# Designing a minibinder for a cnidarian WSC domain-containing protein

The target is a WSC domain-containing protein from Cnidaria.

Target sequence: MRIEDLSVGVEYNSLGCFKDGTPQALPLLLKSFRGNIDWTDMTKIVRACAEIAKERGLPVFGIQYYGECWSGLDAENTYNKYGPSGNCWNGVGKEKTNYVYKI

Starting binder sequence: QKVSEKQADEVRNEVNKILKKNKSLLSPKTYKKLIEVVKIARELAAEEEDPAKFMLEAIGDILKYLKKQGASEDENKVMDEIKDKLDELAEKYQ

Predicted structure:
């Protein structure tokens, strides 16, 4: 089912693009959408990740490496710990980078 | 990276050949989306350490996505031809 065919889903706002490091800023992998990306509409990945994060009571989530959905129990306080980055694309992070959202 | 850049071009060219050859078997929407993804993938691949690997993965992604959305029998045959070419090229680049 296409995202644009659904009723209004989870609301979220962009916090921006941030470096990741070791230990990870968002250490909980919620789901990987790698292998199933519609590269012409990355909002599908973001919305799907937001729904999972909300279901689990996690107010902050990020997308890394185009399609990896990450979060963490303390993500609201840790998402920006390695500083801002420009290594994001179209609302998702590239490798070792999180594009972060808050529900 | 220069060798992988030429390989990324080869992937783009070979996939585009298959798409053009089979345009009549694809809905206009599916044809346009596949052409667009190939273009997006090539642009992003230029920023990757292994452009050819990125191309193979990105195009593979959209094929899986479109099959899950319920492509027609003819469209699945075209996408299978593309997948076979990607596998052939991946083996060639080892």
């Amino acid at each position: 089912m296409r995202i644009e065919d659904l009723s209004v889903g989870v609301e979220y706002n962009s916090l921006g693009c941030f470096k990741d490091g070791t230990p990870q800023a968002l250490p909980l992998l919620l789901k990987s959408f790698r292998g199933n990306i519609d590269w012409t509409d990355m909002t599908k990945i973001v919305r799907a990740c937001a729904e999972i994060a909300k279901e689990r009571g996690l107010p902050v989530f990020g997308i890394q490496y185009y399609g990896e959905c990450w979060s963490g129990l303390d993500a609201e306080n840790t998402y920006n710990k390695y500083g801002p980055s420009g290594n994001c694309w179209n609302g998702v992070g590239k490798e070792k980078t999180n594009y972060v959202y808050k529900i | 990276q220069k060798v992988s850049e030429k390989q990324a071009d080869e992937v783009r060219n070979e996939v585009n050949k298959i798409l053009k050859k089979n345009k009549s078997l694809l809905s206009p929407k599916t044809y346009k989306k596949l052409i667009e993804v190939v273009k997006i993938a090539r642009e992003l691949a230029a920023e990757e350490e292994d452009p050819a690997k990125f191309m193979l993965e990105a195009i593979g992604d959209i094929l899986k996505y479109l099959k899950k959305q319920g492509a027609s029998e003819d469209e699945n045959k075209v996408m299978d031809e593309i997948k076979d070419k990607l596998d052939e090229l991946a083996e060639k680049y080892q």

Every structure and binding effect described here is a computational prediction, not a measurement.

## Variant 1

Problem: The binder's E47, on helix 2, forms a salt bridge with target K94, while its F54, on helix 3, rests against target W39 and Y66. Does predicted binding get worse or better with E47D+F54L?

Solution: Better, most likely, and this variant becomes the parent sequence. D47 keeps the salt bridge, and L54 keeps W39 but leaves Y66. Binder K64 gains a hydrogen bond to the target's G35 backbone. The smaller side chains may let the helices settle more favorably, but neither change can be credited alone.

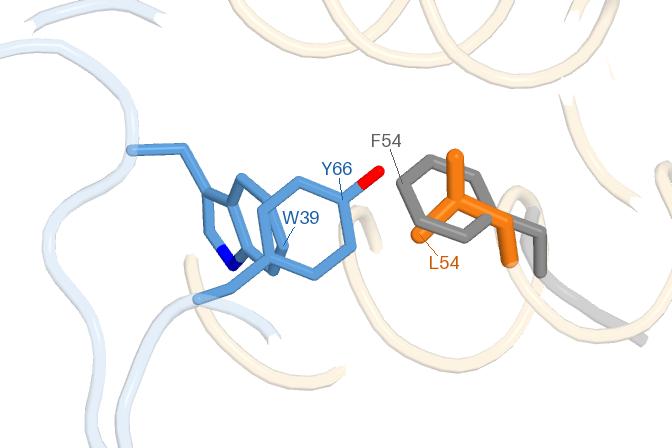
F54L beside target W39 and Y66, with the old side chain gray, the new one orange and target residues blue. Throughout, dashed lines are the polar contacts of just the one model drawn; a bond that most other predictions lack is treated as absent in the text.

## Variant 2

Problem: On binder helix 2, L44 lies against target W39, Y66 and W89, and D47 pairs with target K94. Is it correct to say that L44A+D47G outperforms the parent sequence in predicted binding?

Solution: Incorrect; it underperforms, and the parent sequence stays. A44 gains backbone hydrogen bonds to target Y66 and K94 but packs only against W89, while G47 makes no lasting contact. Lost aromatic packing, the lost salt bridge or both probably account for the decline.

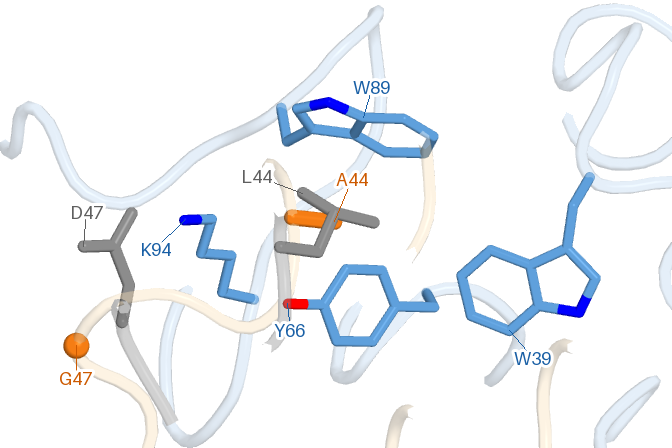
L44A+D47G with target W39, Y66, W89 and K94.

## Variant 3

Problem: Binder I62, on helix 3, only grazes target D38. Is predicted binding impaired by I62M?

Solution: No, it is preserved, though with no clear gain the change is not kept. M62 reaches target T40, a contact that seems to add little here.

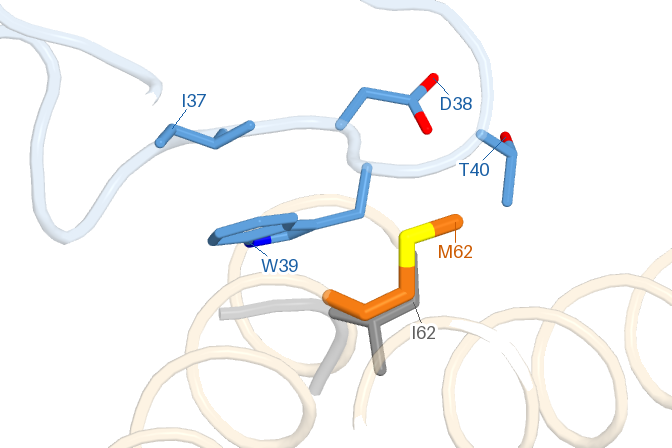
I62M with target I37, D38, W39 and T40.

## Variant 4

Problem: Binder I40, on helix 2, touches target T40 and W89, and binder A58, on helix 3, sits against target W39. Does I40L+A58Y outperform the parent sequence in predicted binding?

Solution: No, it underperforms badly and is discarded. No reliable bound arrangement emerges. Tyrosine may be too large for the space beside the target's W39, although the altered branching at binder position 40 could also contribute.

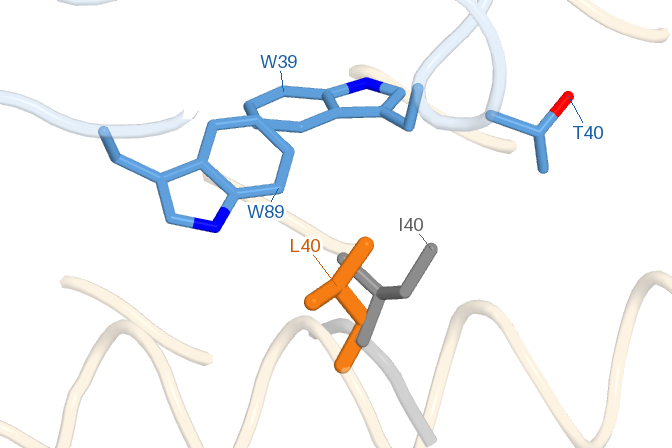
I40L with target W39, T40 and W89.

## Variant 5

Problem: Binder L44 contacts the target's aromatic W39, Y66 and W89. Is L44E expected to increase affinity?

Solution: No; a large decrease is expected, so leucine stays. The binder's placement becomes uncertain. Burying a carboxylate among these rings probably costs hydration while sacrificing hydrophobic packing.

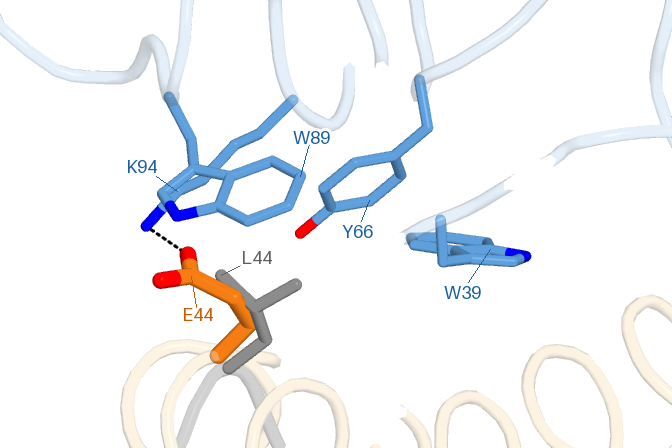
L44E with target W39, Y66, W89 and K94.

## Variant 6

Problem: Binder Y65, on helix 3, leans on target D38 and hydrogen-bonds to target K44. Is the Y65L variant predicted to bind more tightly than the parent sequence?

Solution: Yes, tighter binding is predicted, and Y65L joins the parent sequence. L65 still packs against D38 but gives up the hydrogen bond. That bond appears dispensable, and leucine may fit this spot more comfortably than a bulky ring.

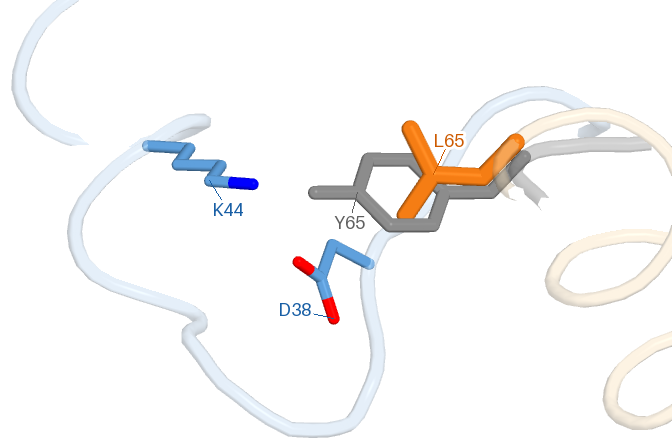
Y65L with target D38 and K44.

## Variant 7

Problem: Binder K33, on helix 2, hydrogen-bonds to target T40. Does predicted binding get worse or better with K33R?

Solution: Most likely neither, so lysine remains. R33 trades that bond for a salt bridge with target D38, but also approaches the positive target K44. The gains and losses may cancel.

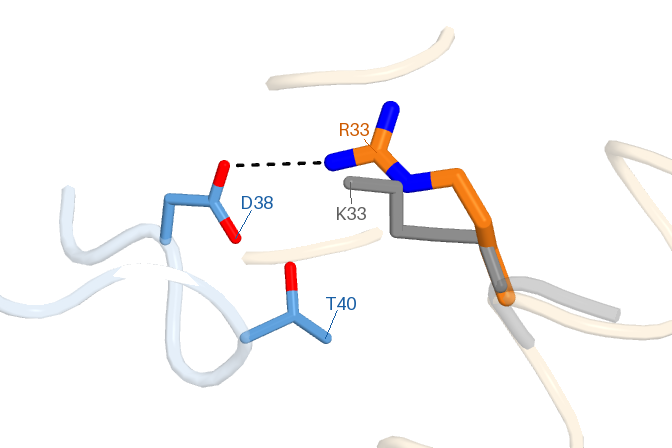
K33R with target D38 and T40.

## Variant 8

Problem: Binder K33 bonds to target T40, and binder L54 packs against target W39. Is it correct to say that K33E+L54R outperforms the parent sequence in predicted binding?

Solution: Incorrect; it falls far behind and is dropped. The prediction finds no dependable docking position. E33 might repel target D38, and R54 puts a charge at a hydrophobic contact, but their effects cannot be separated.

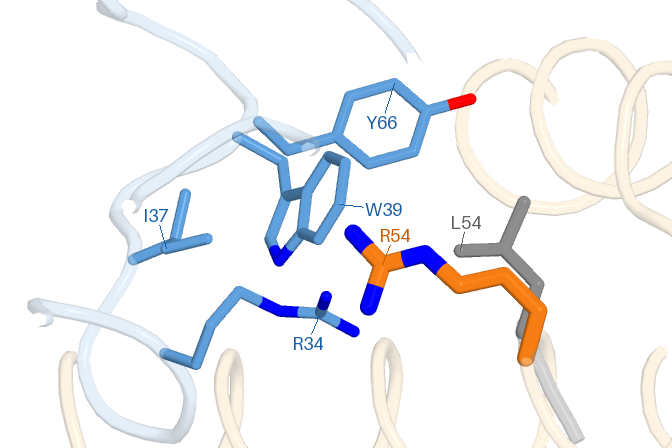
L54R, overlaid on the parent's pose, with target R34, I37, W39 and Y66.

## Variant 9

Problem: The parent sequence now carries Y65L, and its L44 still meets target W39, Y66 and W89. Is predicted binding impaired by L44E in this background?

Solution: Yes, severely, and the change is again rejected. Once more the complex has no trustworthy geometry, which supports the inference that this aromatic patch disfavors a negative charge.

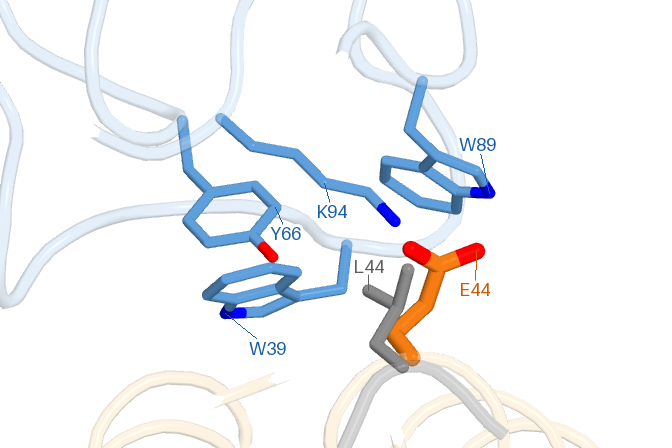
L44E, overlaid on the parent's pose, with target W39, Y66, W89 and K94.

## Variant 10

Problem: Binder D61, on helix 3, nestles against target G35 and W39 and hydrogen-bonds to W39. Does D61E outperform the parent sequence in predicted binding?

Solution: No, it does much worse, and aspartate stays. The binder cannot be placed with confidence. Since the charge is unchanged, the extra methylene probably pushes the carboxylate out of a close fit with the target loop.

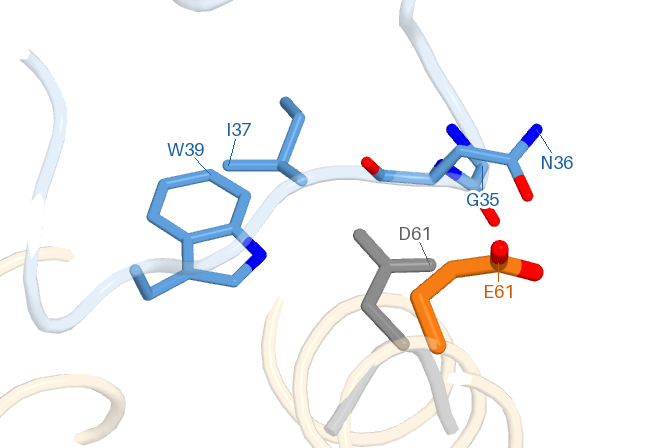
D61E, overlaid on the parent's pose, with target G35, N36, I37 and W39.

## Variant 11

Problem: Binder I62 still has only marginal contact with target D38. Is I62M expected to increase affinity now that binder position 65 is leucine?

Solution: Yes, an increase is expected, and I62M enters the parent sequence. M62 now packs against D38, whereas in variant 3 it meets T40. The two backgrounds differ only by Y65L, so the smaller neighbor, one helical turn away, may let methionine lie more favorably.

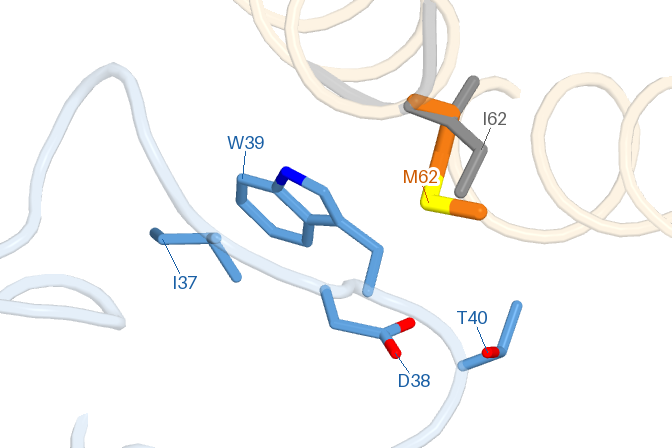
I62M with target I37, D38, W39 and T40.

## Variant 12

Problem: Binder D61 packs against target G35 and W39, and hydrogen-bonds to W39 and the I37 backbone. Is the D61S variant predicted to bind more tightly than the parent sequence?

Solution: No; predicted binding is much weaker, and the change is dropped. S61 bonds to the backbone of target G35, N36 and I37 but loses W39 altogether. With glutamate also faring poorly, aspartate's particular reach to W39 seems to matter more than extra backbone bonds.

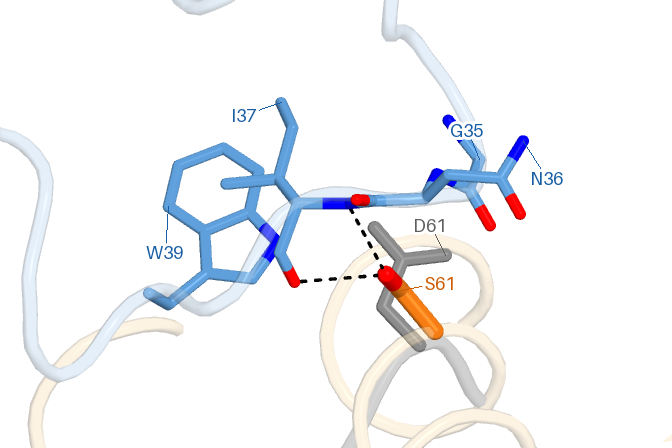
D61S with target G35, N36, I37 and W39.

## Variant 13

Problem: Binder L65 rests on target D38. Does predicted binding get worse or better with L65A?

Solution: Much worse, most likely, so leucine is retained. A65 has no consistent contact with the target. This position appears to favor intermediate size, with alanine too short and tyrosine bulkier than is useful.

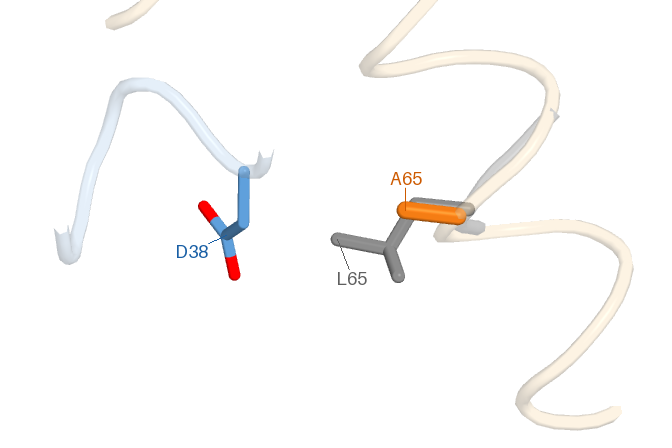
L65A with target D38.

## Variant 14

Problem: Binder L54 lies against target W39. Is it correct to say that L54Q outperforms the parent sequence in predicted binding?

Solution: Incorrect; it underperforms by a wide margin and is not kept. Q54 merely brushes target W39 and Y66, and binder D61 loses its bond to the target's I37 backbone. A polar amide probably covers the tryptophan poorly, which may unsettle helix 3.

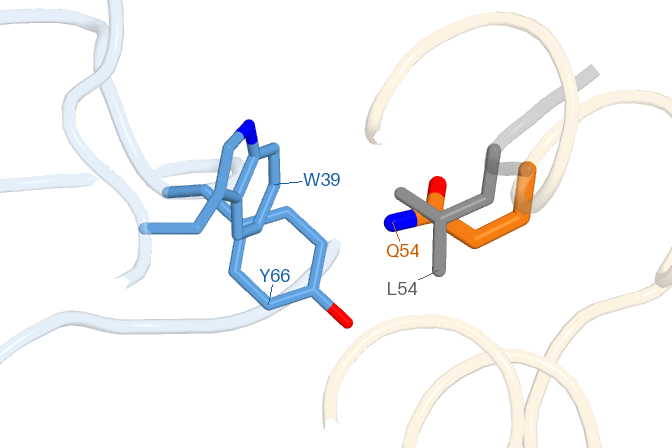
L54Q with target W39 and Y66.

## Variant 15

Problem: Binder M62 packs against target D38. Is predicted binding impaired by M62L?

Solution: Yes, it is impaired, so methionine stays. L62 has no steady partner on the target. Binder K33 touches target T40 without its hydrogen bond, and binder L44 loses target Y66. Like isoleucine, branched leucine seems to lack methionine's flexible reach.

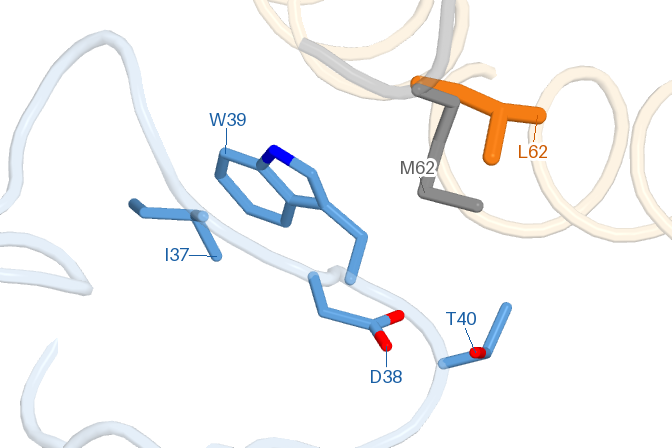
M62L with target I37, D38, W39 and T40.

## Variant 16

Problem: Binder E36, on helix 2, touches target T40. Binder E48, in the following loop, packs against and hydrogen-bonds to target Y66, close to the like-charged target E95. Does E36R+E48Q outperform the parent sequence in predicted binding?

Solution: No, it underperforms greatly and is discarded. R36 keeps T40, while Q48 keeps Y66 and adds a hydrogen bond to E95. These local contacts do not explain the decline. Elsewhere, binder K33 loses its bond to T40 and binder M62 leaves target D38, suggesting a shift that either change could cause.

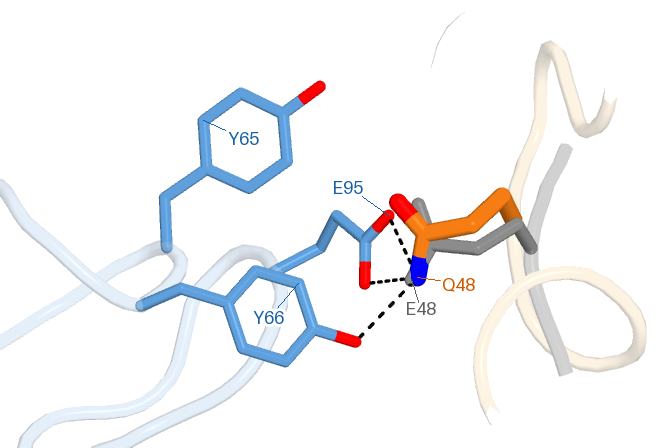
E48Q with target Y65, Y66 and E95.

## Variant 17

Problem: Binder L44 touches target W39, Y66 and W89, and binder L54 touches W39. Is L44F+L54M expected to increase affinity?

Solution: No; a large decrease is expected, and both leucines remain. F44 keeps the same partners, but M54 moves from W39 to Y66. Binder D61 loses its bond to the target's I37 backbone, and binder M62 loses target D38. Added bulk or altered shape may displace helix 3, though neither change is tested alone.

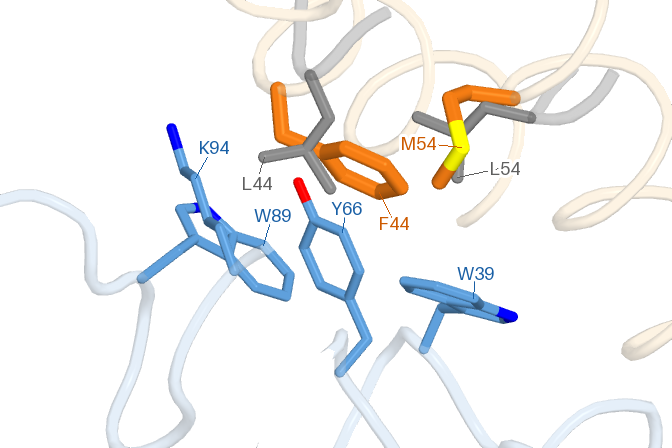
L44F+L54M with target W39, Y66, W89 and K94.

## What this target wants from a binder

The best design is variant 11, which carries E47D+F54L+I62M+Y65L. It has a confidently modelled interface and is predicted to bind far better than the starting binder.

Final sequence: QKVSEKQADEVRNEVNKILKKNKSLLSPKTYKKLIEVVKIARELAADEEDPAKLMLEAIGDMLKLLKKQGASEDENKVMDEIKDKLDELAEKYQ

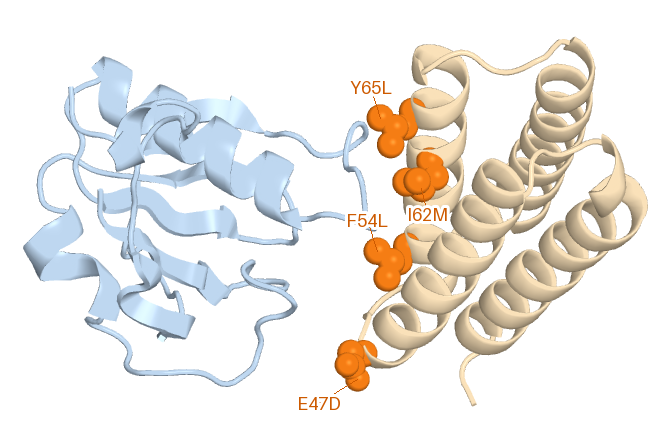
The final complex, with the target pale blue, the binder pale orange and side chains that differ from the start as orange spheres.

The predictions favor a close hydrophobic fit to the target's loops, centered on W39 and extending to Y66 and W89. Binder L44 and L54 supply it, supported by V37, I40 and the small A58. Binder position 61 favors aspartate, which bonds to target W39 and the I37 backbone. Beside target D38, the preferred pair is leucine at binder position 65 and methionine at 62, whose benefit appears only with that leucine present.

Polar contacts surround this core. Binder D47 pairs with target K94, binder E57 with target R34, and binder E48 bonds to target Y66, though their separate contributions are untested. Binder position 33 accepts lysine or arginine.

The predictions argue against glutamate at binder position 44, glutamine at 54, a longer or shorter residue at 61, a branched one at 62 and alanine at 65. Extra bulk at 44 or 58 is also suspect, though seen only in paired changes. Overall, they favor preserving the packing around target W39 and D38 over adding hydrogen bonds.